Single and paired mutations in a nanobody against DNA-binding protein 7D

The target is DNA-binding protein 7D from Sulfolobus acidocaldarius, a small, basic protein that binds DNA. The site considered here poses a mixed chemical problem. Its strands present a greasy, partly aromatic patch, but charged side chains of both signs surround that patch, and a nearby helix adds more. A binder therefore has to bury nonpolar surface while giving each neighbouring charge a suitable partner. All structures and outcomes described below are computed by a structure prediction model, not measured, and whether any of these designs binds in reality is unknown.

The binder is a nanobody, a single antibody domain that contacts its target mainly through three loops, CDR1 to CDR3. Both chains are numbered sequentially from the first residue shown, not by an antibody scheme. Each step modifies the parent, meaning the best design so far, and mutations enter the parent only when the step is predicted to improve on it.

Target sequence: MRGSHHHHHHGSVKVKFLLNGEEKEVDTSKIRDVSRQGKNVKFLYNDNGKYGAGNVDEKDAPKELLDMLARAEREKKLN
Starting binder sequence: EVQLVESGGGVVQPGGSLRLSCVASRIIPRLEFVAWYRQTPGNQRDWLATIYSGGDTDYADSVKGRFTVSRDNAKNTVYLQMNSLRPEDTALYYCRDFLNNYWGQGTLVTVSS

Predicted structure:
């Protein structure tokens, strides 16, 4: 039953990144904030009540992370 | 060069208040993801409060209602207002800039009668 119309219910979007040289993966549902730094997308996630930070090249960022970035950029106060 | 400086710690009686500051150097143009932590000897740093890039905040249950985190972007500064202080709030207080992974050196708060 691959490709059911419940894709958004069964799958989770993961962000793969390096933390201290090791590959790590975080579900976008755990991401609390996102910011751009140059060509990188930096993000803050909650890991069982403890914050962690991740960083991915924009070209490697999944759509869900880029959508979060766009929302965060709209919510910042502009000068 | 020092990137973050905490200040405002000191000795205060139970029930008192302090306001801590976390000031970024000019090489950090904007503090975005900032959290406050505290540490007692022999223990890990405990998370207390976070201010997000859009201005929303979160608090640990132990400080909710007593502590308030805020930001002044014109001064590139994040504050921690601590009210109704208790002896168990005695600790070294740190701010952390998650965007650049900087920590300050800490400011000591002592709550003692």
């Amino acid at each position: 039953m691959r490709g059911s119309h419940h894709h958004h219910h069964h799958g989770s979007v993961k962000v793969k990144f390096l933390l201290n040289g090791e590959e790590k993966e975080v579900d976008t549902s755990k991401i609390r904030d996102v910011s751009r730094q140059g060509k990188n997308v930096k993000f803050l996630y909650n890991d069982n009540g403890k914050y962690g930070a991740g960083n991915v090249d924009e070209k490697d960022a999944p759509k869900e992370l880029l959508d979060m970035l766009a929302r965060a950029e709209r919510e910042k106060k502009l000068n | 060069e020092v990137q973050l400086v905490e200040s405002g710690g000191g000795v205060v009686q139970p029930g008192g208040s302090l306001r801590l500051s976390c000031v970024a150097s000019r090489i950090i143009p904007r503090l975005e993801f900032v959290a406050w932590y505290r540490q007692t000897p022999g223990n890990q740093r405990d998370w207390l409060a976070t201010i997000y890039s859009g201005g929303d905040t979160d608090y640990a249950d132990s400080v909710k209602g007593r502590f308030t985190v805020s930001r002044d972007n014109a001064k590139n500064t994040v504050y921690l207002q601590m009210n109704s202080l208790r002896p168990e709030d005695t600790a070294l207080y740190y701010c952390r800039d998650f965007l650049n992974n900087y920590w300050g050196q800490g400011t000591l708060v002592t709550v003692s009668s």

In the starting model, binder Phe33 (CDR1) lies against target Asp33, Val34, Ser35, Phe43 and Leu44. Binder Glu32 pairs with target Lys76, and binder Asp58 (CDR2) pairs with target Arg32. Binder Tyr52 (CDR2) and Phe98 (CDR3) cover target Leu44 and Tyr51.

Step 1. It is through Ser53Gln that the binder is modified, and its predicted affinity for the target falls. Ser53 sits in CDR2, where both its backbone and its side chain hydrogen-bond to target Asp33. Gln53 has no reliably modelled position, so its contacts cannot be read. A likely reason is size: glutamine is much bulkier than serine at a close contact.

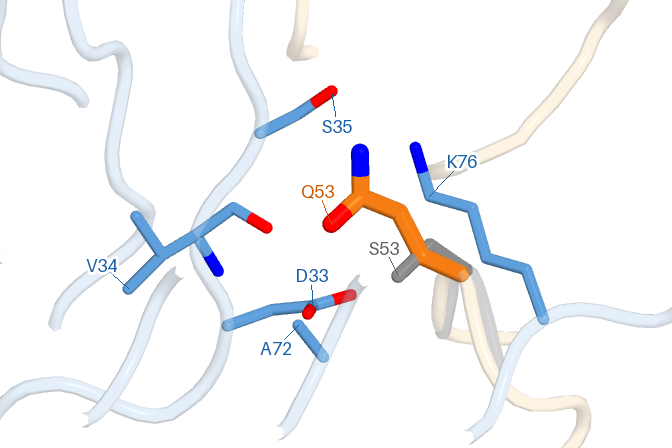
Ser53Gln in CDR2, old side chain gray and new one orange, laid onto the earlier design's pose, with target Asp33, Val34, Ser35, Ala72 and Lys76 in blue. Each close-up shows one of several predicted models, with close polar atoms joined by dashes; the text counts only contacts that most of the models share.

Step 2. With Glu32Tyr/Ser53Met, the binder may well bind the target less avidly, according to the model. In the parent, CDR1 residue Glu32 hydrogen-bonds to target Ser35 and forms a salt bridge with target Lys76, while Ser53 holds target Asp33. Neither new side chain is placed with confidence. Tyrosine cannot replace the negative charge facing Lys76, which may contribute, though the two mutations are not separated.

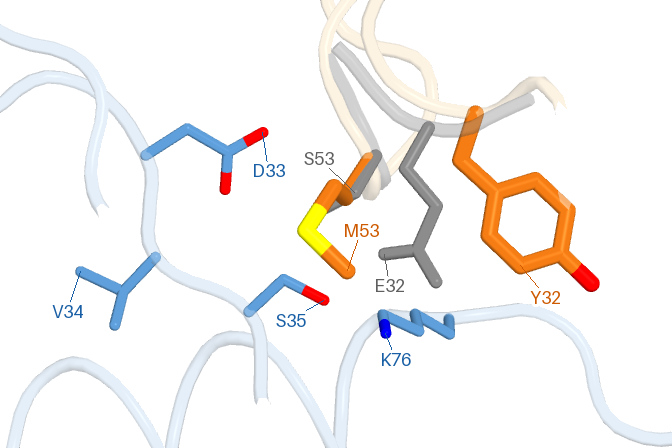
Glu32Tyr and Ser53Met laid onto the earlier design's pose, with target Asp33, Val34, Ser35 and Lys76.

Step 3. The Phe33Tyr/Phe98Ile variant looks like a worse binder than the running best in the prediction. Phe33 covers the nonpolar patch around target Phe43 and Leu44, and Phe98 in CDR3 rests on target Leu44 and Tyr51. The model leaves both replacements without a dependable position. Isoleucine gives up an aromatic surface beside Tyr51, a plausible part of the loss, but the share due to Tyr33 stays unknown.

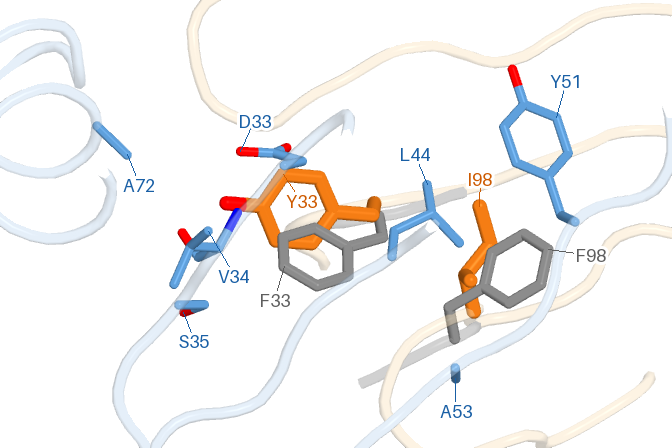
Phe33Tyr and Phe98Ile laid onto the earlier design's pose, with target Asp33, Val34, Ser35, Leu44, Tyr51, Ala53 and Ala72.

Step 4. Predicted affinity annotation (Glu32Lys/Phe33Arg): decline from the running best. Here the acid that pairs with target Lys76 becomes a base, and the ring over target Phe43 and Leu44 becomes a charged chain. No trustworthy placement emerges for either. Lysine facing lysine should repel, and arginine is poorly suited to a nonpolar patch; both effects probably matter, in unknown proportion.

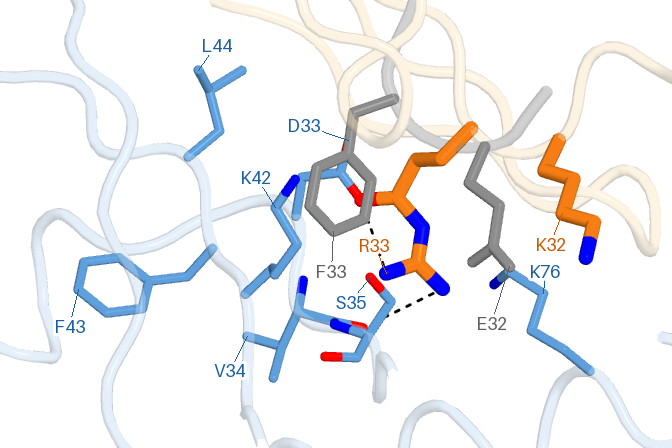
Glu32Lys and Phe33Arg in CDR1, with target Asp33, Val34, Ser35, Lys42, Phe43, Leu44 and Lys76.

Step 5. It is through Phe33Ile/Ser53Phe that the binder is modified, and its affinity for the target is predicted to fall. Position 33 stays nonpolar but loses its ring, while position 53, the small partner of target Asp33, gains one. The positions of both new side chains are uncertain in the model. The bulk of phenylalanine at 53 may be hard to accommodate, although the pair does not show which mutation costs more.

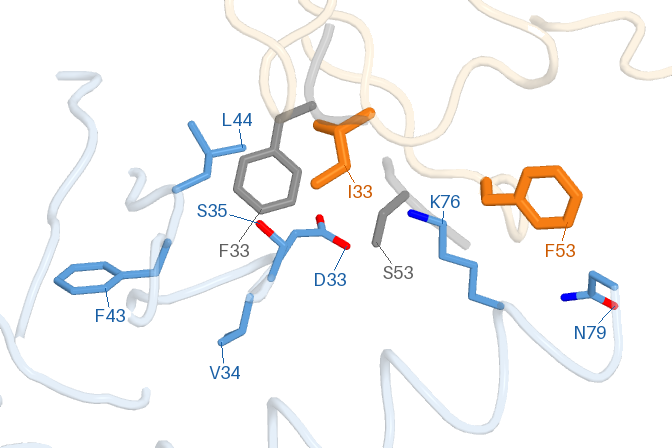
Phe33Ile and Ser53Phe, with target Asp33, Val34, Ser35, Phe43, Leu44, Lys76 and Asn79.

Step 6. With Phe33Trp/Asp58Glu, the binder may well bind the target far more avidly, as modelled. Trp33 keeps all the contacts of Phe33, adds target Lys42, and hydrogen-bonds to target Asp33. Glu58 retains the salt bridge with target Arg32 and gains a hydrogen bond to target Tyr51. These gains come despite the loss of two CDR3 hydrogen bonds, from the Leu99 backbone to target Lys42 and from Asn100 to target Gln37. Tryptophan's larger aromatic surface plausibly helps, but the credit cannot be divided. Both mutations enter the parent.

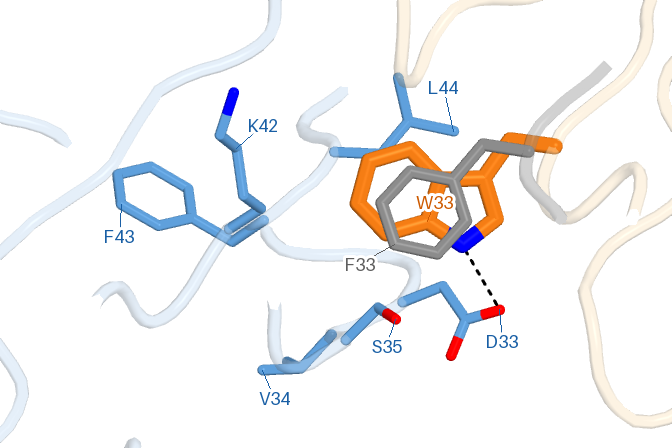
Phe33Trp in CDR1, with target Asp33, Val34, Ser35, Lys42, Phe43 and Leu44.

Step 7. The Glu58Ala variant looks like a far worse binder than the running best in the computed ranking. Glu58 bridges to target Arg32 and hydrogen-bonds to target Tyr51; Ala58 merely grazes Tyr51. The hydrogen bond from binder Thr50 to Tyr51 also disappears, while Asn100 regains its bond to target Gln37. As this is a single mutation, the loss can be assigned to position 58, most likely because Arg32 is left without its acidic partner.

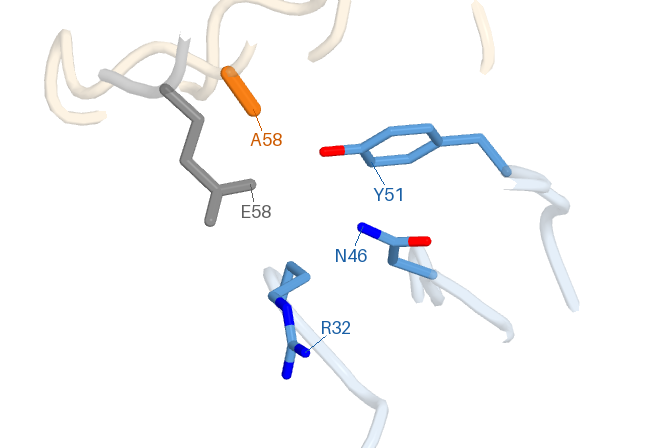
Glu58Ala in CDR2, with target Arg32, Asn46 and Tyr51.

Step 8. Predicted affinity annotation (Gly54Arg/Phe98Tyr): decline from the running best. In the parent, Gly54 contributes a backbone hydrogen bond to target Asn79. Arg54 keeps it and adds salt bridges with target Asp33 and Glu75, as well as a side-chain hydrogen bond to the backbone of target Arg32. Tyr98 still covers target Leu44 and Tyr51. On contacts alone this should look favorable, so they do not explain the result.

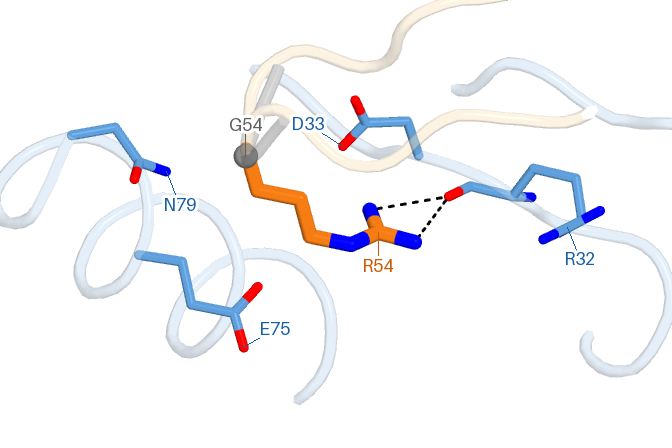
Gly54Arg in CDR2, with target Arg32, Asp33, Glu75 and Asn79.

Step 9. It is through Thr50Met/Ser53Ala that the binder is modified, and its predicted affinity for the target holds about steady. Met50 trades the hydrogen bond to target Tyr51 for nonpolar contact with Leu44 and Tyr51. Ala53 gives up the hydrogen bonds to target Asp33 and keeps only slight contact there and with Lys76. In CDR3, the Leu99 and Asn100 hydrogen bonds return and Phe98 reaches target Gly52. Gains and losses may offset each other. The parent is unchanged.

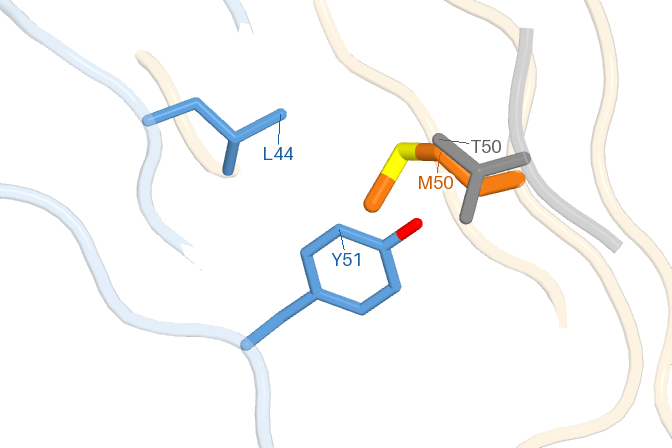
Thr50Met in CDR2, with target Leu44 and Tyr51.

Step 10. With Trp33Thr/Glu58Asp, the binder may well bind the target far less avidly, by prediction. Trp33 spans the patch from target Asp33 to Leu44, and Glu58 holds target Arg32. Neither replacement settles into a dependable pose. Aspartate preserves the charge at 58, so the small threonine, which cannot cover the patch as tryptophan does, is the likelier source of loss, though this remains untested.

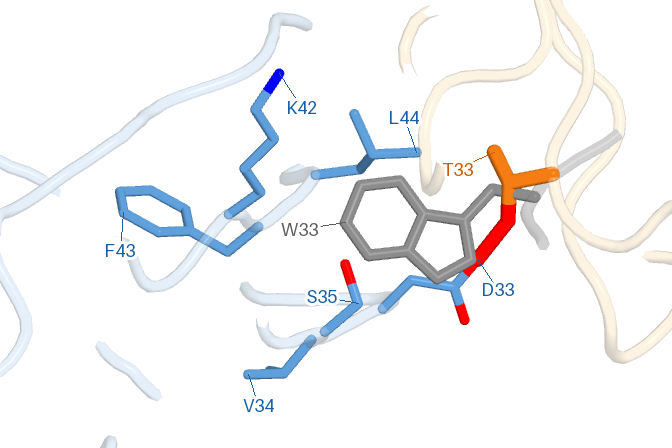
Trp33Thr in CDR1, with target Asp33, Val34, Ser35, Lys42, Phe43 and Leu44.

Step 11. The Gly54Ser/Phe98Tyr variant looks like a far worse binder than the running best in the model. Ser54 loses the backbone hydrogen bond to target Asn79 and makes only marginal contact with target Asp33 and Glu75. Tyr98 maintains contact with Leu44 and Tyr51. The missing Asn79 bond may contribute, but it seems a small change for so large a drop.

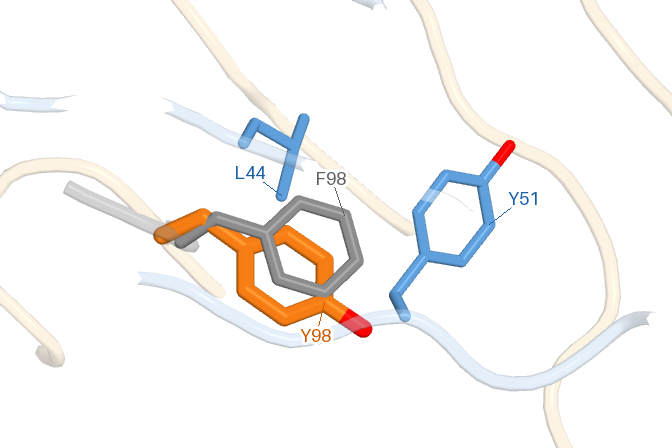
Phe98Tyr in CDR3, with target Leu44 and Tyr51.

Step 12. Predicted affinity annotation (Glu58Met): steep decline from the running best. Methionine takes the place of the acid that bridges to target Arg32 and hydrogen-bonds to Tyr51, and its own position is not resolved reliably. It has length but no charge, so the result suggests that filling the space does not compensate for losing the acid.

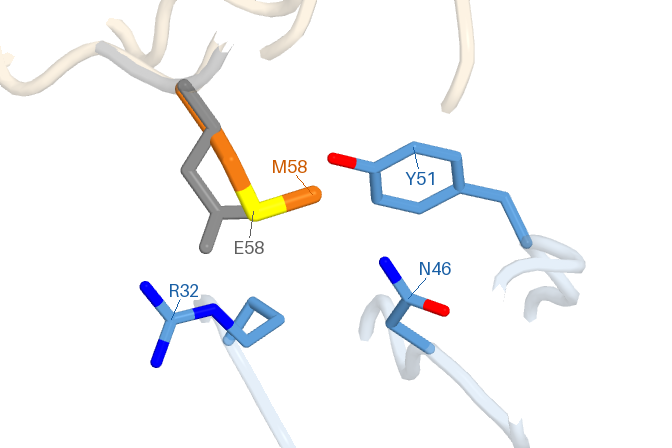
Glu58Met laid onto the earlier design's pose, with target Arg32, Asn46 and Tyr51.

Step 13. It is through Tyr52Lys/Glu58Gln that the binder is modified, and its predicted affinity for the target falls sharply. Tyr52 lies across target Arg32, Asp33, Leu44 and Tyr51 and hydrogen-bonds to Tyr51; Glu58 supplies the charge opposite Arg32. Both new side chains lack a clear modelled location. The pair removes an aromatic ring and a negative charge while adding a positive one near Arg32, an unfavorable balance that probably underlies the drop.

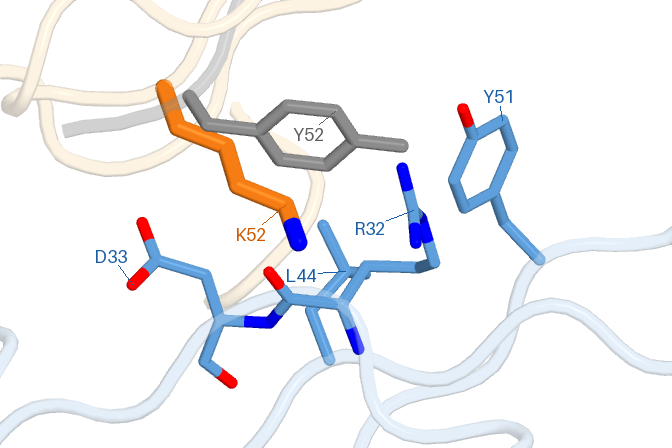
Tyr52Lys laid onto the earlier design's pose, with target Arg32, Asp33, Leu44 and Tyr51.

Step 14. With Ser53Asn/Glu58Arg, the binder may well bind the target far less avidly, on the model's estimate. Ser53 bonds to target Asp33 and touches Lys76, and Glu58 pairs with target Arg32. The replacements cannot be located with confidence. Arginine at 58 would set like charges against each other, a probable major cost; the effect of Asn53 is not isolated.

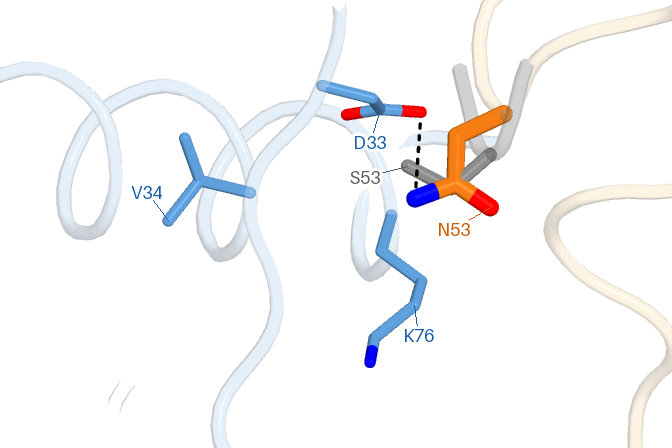
Ser53Asn in CDR2, with target Asp33, Val34 and Lys76.

Step 15. The Trp33Phe/Asn100Arg variant looks like a far worse binder than the running best, again by prediction. Phe33 restores the starting residue, while Asn100 in CDR3 has no steady target contact in the parent. Neither new side chain is modelled reliably. Phenylalanine offers less surface than tryptophan and cannot hydrogen-bond to target Asp33 through its side chain, which may account for some of the loss; the part played by Arg100 is unclear.

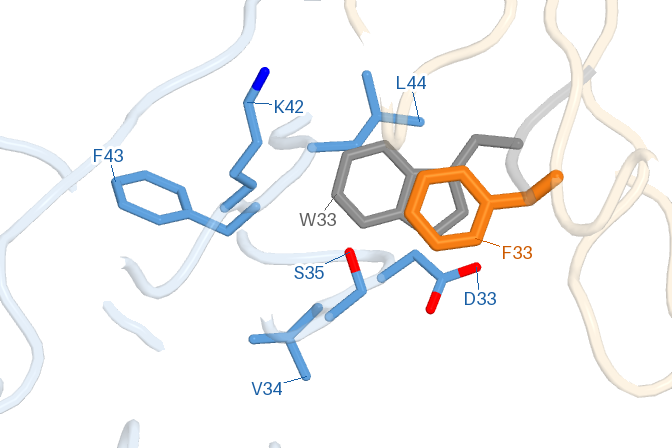
Trp33Phe in CDR1, with target Asp33, Val34, Ser35, Lys42, Phe43 and Leu44.

Step 16. Predicted affinity annotation (Arg30Asn/Tyr52Ser): decline from the running best. Arg30 in CDR1 sits near target Lys76, a like charge, and Asn30 makes no lasting contact. Ser52 retains only a trace of contact with target Asp33. Glu58 gains a hydrogen bond to target Asn46, but the Thr50 bond to Tyr51 and the Ser53 backbone bond to Asp33 are lost. Losing the broad tyrosine surface probably outweighs any relief of repulsion at position 30.

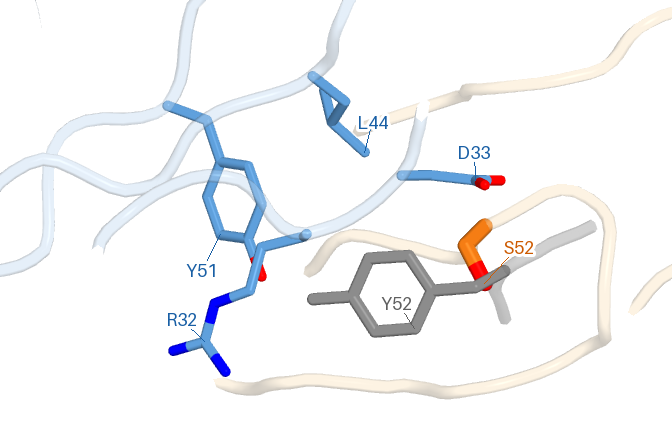
Tyr52Ser in CDR2, with target Arg32, Asp33, Leu44 and Tyr51.

Step 17. It is through Phe98Trp that the binder is modified, and its predicted affinity for the target rises. Trp98 keeps the contacts with target Leu44 and Tyr51 and extends to Gly52 and Ala53. Because the mutation stands alone, the gain belongs to it, and the larger aromatic surface is the likely reason. Trp98 joins Trp33 and Glu58 in the parent.

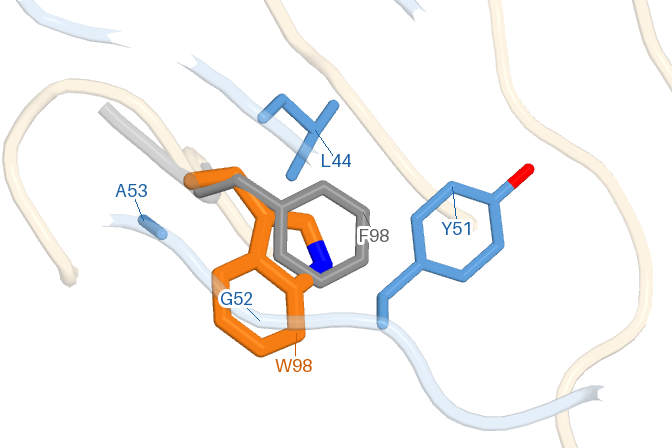
Phe98Trp in CDR3, with target Leu44, Tyr51, Gly52 and Ala53.

Step 18. With Arg30Gln/Tyr52Gln, the binder may well bind the target far less avidly, in the computed comparison. Gln30 removes a positive charge near target Lys76, and Gln52 replaces the ring that covers Leu44 and Tyr51. Neither glutamine has a well-defined position. Glutamine is polar and not aromatic, so the loss of Tyr52 is a reasonable, though unisolated, explanation.

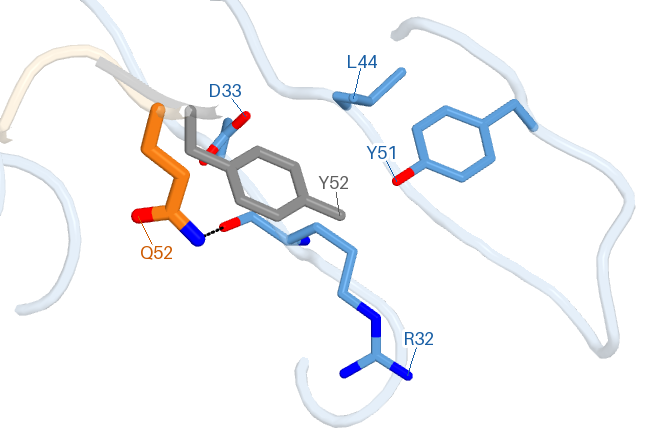
Tyr52Gln in CDR2, with target Arg32, Asp33, Leu44 and Tyr51.

Step 19. The Gly54Tyr/Leu99Phe variant looks like a better binder than the running best, as predicted. Tyr54 keeps the backbone hydrogen bond to target Asn79, adds a side-chain hydrogen bond to the backbone of target Arg32, and lies against Asp33 and Glu75. Phe99 in CDR3 keeps its contacts with target Gln37 and Lys42, including the backbone bond to Lys42, and reaches Ser35. Added aromatic surface at both positions plausibly helps, in shares that cannot be separated. Both mutations enter the parent.

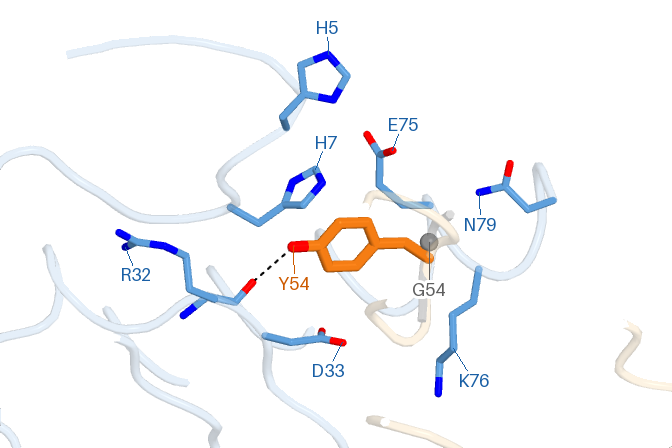
Gly54Tyr in CDR2, with target His5, His7, Arg32, Asp33, Glu75, Lys76 and Asn79.

The design from step 19 is the overall best, and it is predicted to be far better than the start. It carries Phe33Trp, Gly54Tyr, Asp58Glu, Phe98Trp and Leu99Phe.

Final binder sequence: EVQLVESGGGVVQPGGSLRLSCVASRIIPRLEWVAWYRQTPGNQRDWLATIYSYGDTEYADSVKGRFTVSRDNAKNTVYLQMNSLRPEDTALYYCRDWFNNYWGQGTLVTVSS

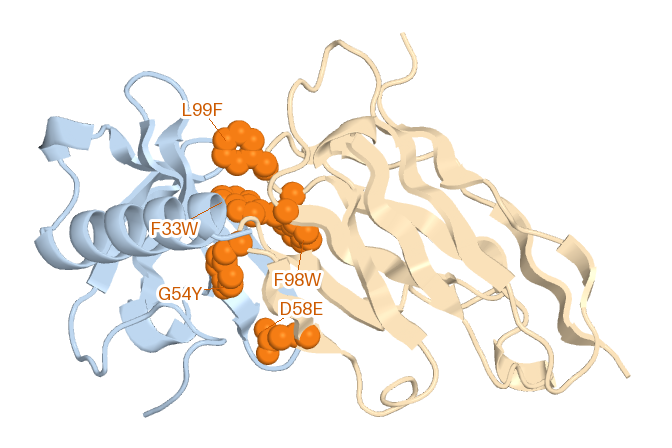
The whole final complex, target pale blue and binder pale orange, with the side chains that differ from the start shown as orange spheres.

What this target wants from a binder, so far as the predictions show, is broad aromatic cover with acids placed opposite its bases. Binder position 58 gives the clearest lesson: it favors an acid facing target Arg32, since alanine and methionine are each strongly unfavorable on their own. Glutamate is the acid in the best design, but its advantage over aspartate is never isolated. Position 98 favors tryptophan over phenylalanine, again shown by a single mutation, for cover over target Leu44, Tyr51, Gly52 and Ala53.

Other preferences rest largely on paired mutations. Position 33 appears to want tryptophan over the strand patch, and position 52 seems to need tyrosine, as lysine, serine and glutamine all accompany losses. Glutamate at 32 suits target Lys76. Position 53 favors a small residue: glutamine alone is unfavorable, whereas alanine is tolerated alongside Met50. Tyr54 and Phe99 are favored together, their separate worth unknown.

The predictions advise against removing or reversing the charge at 58, stripping aromatic surface from 33, 52 or 98, and adding bulk at 53. They also advise caution in counting contacts, since the variant with Arg54 and Tyr98 gains several and still ranks below its parent.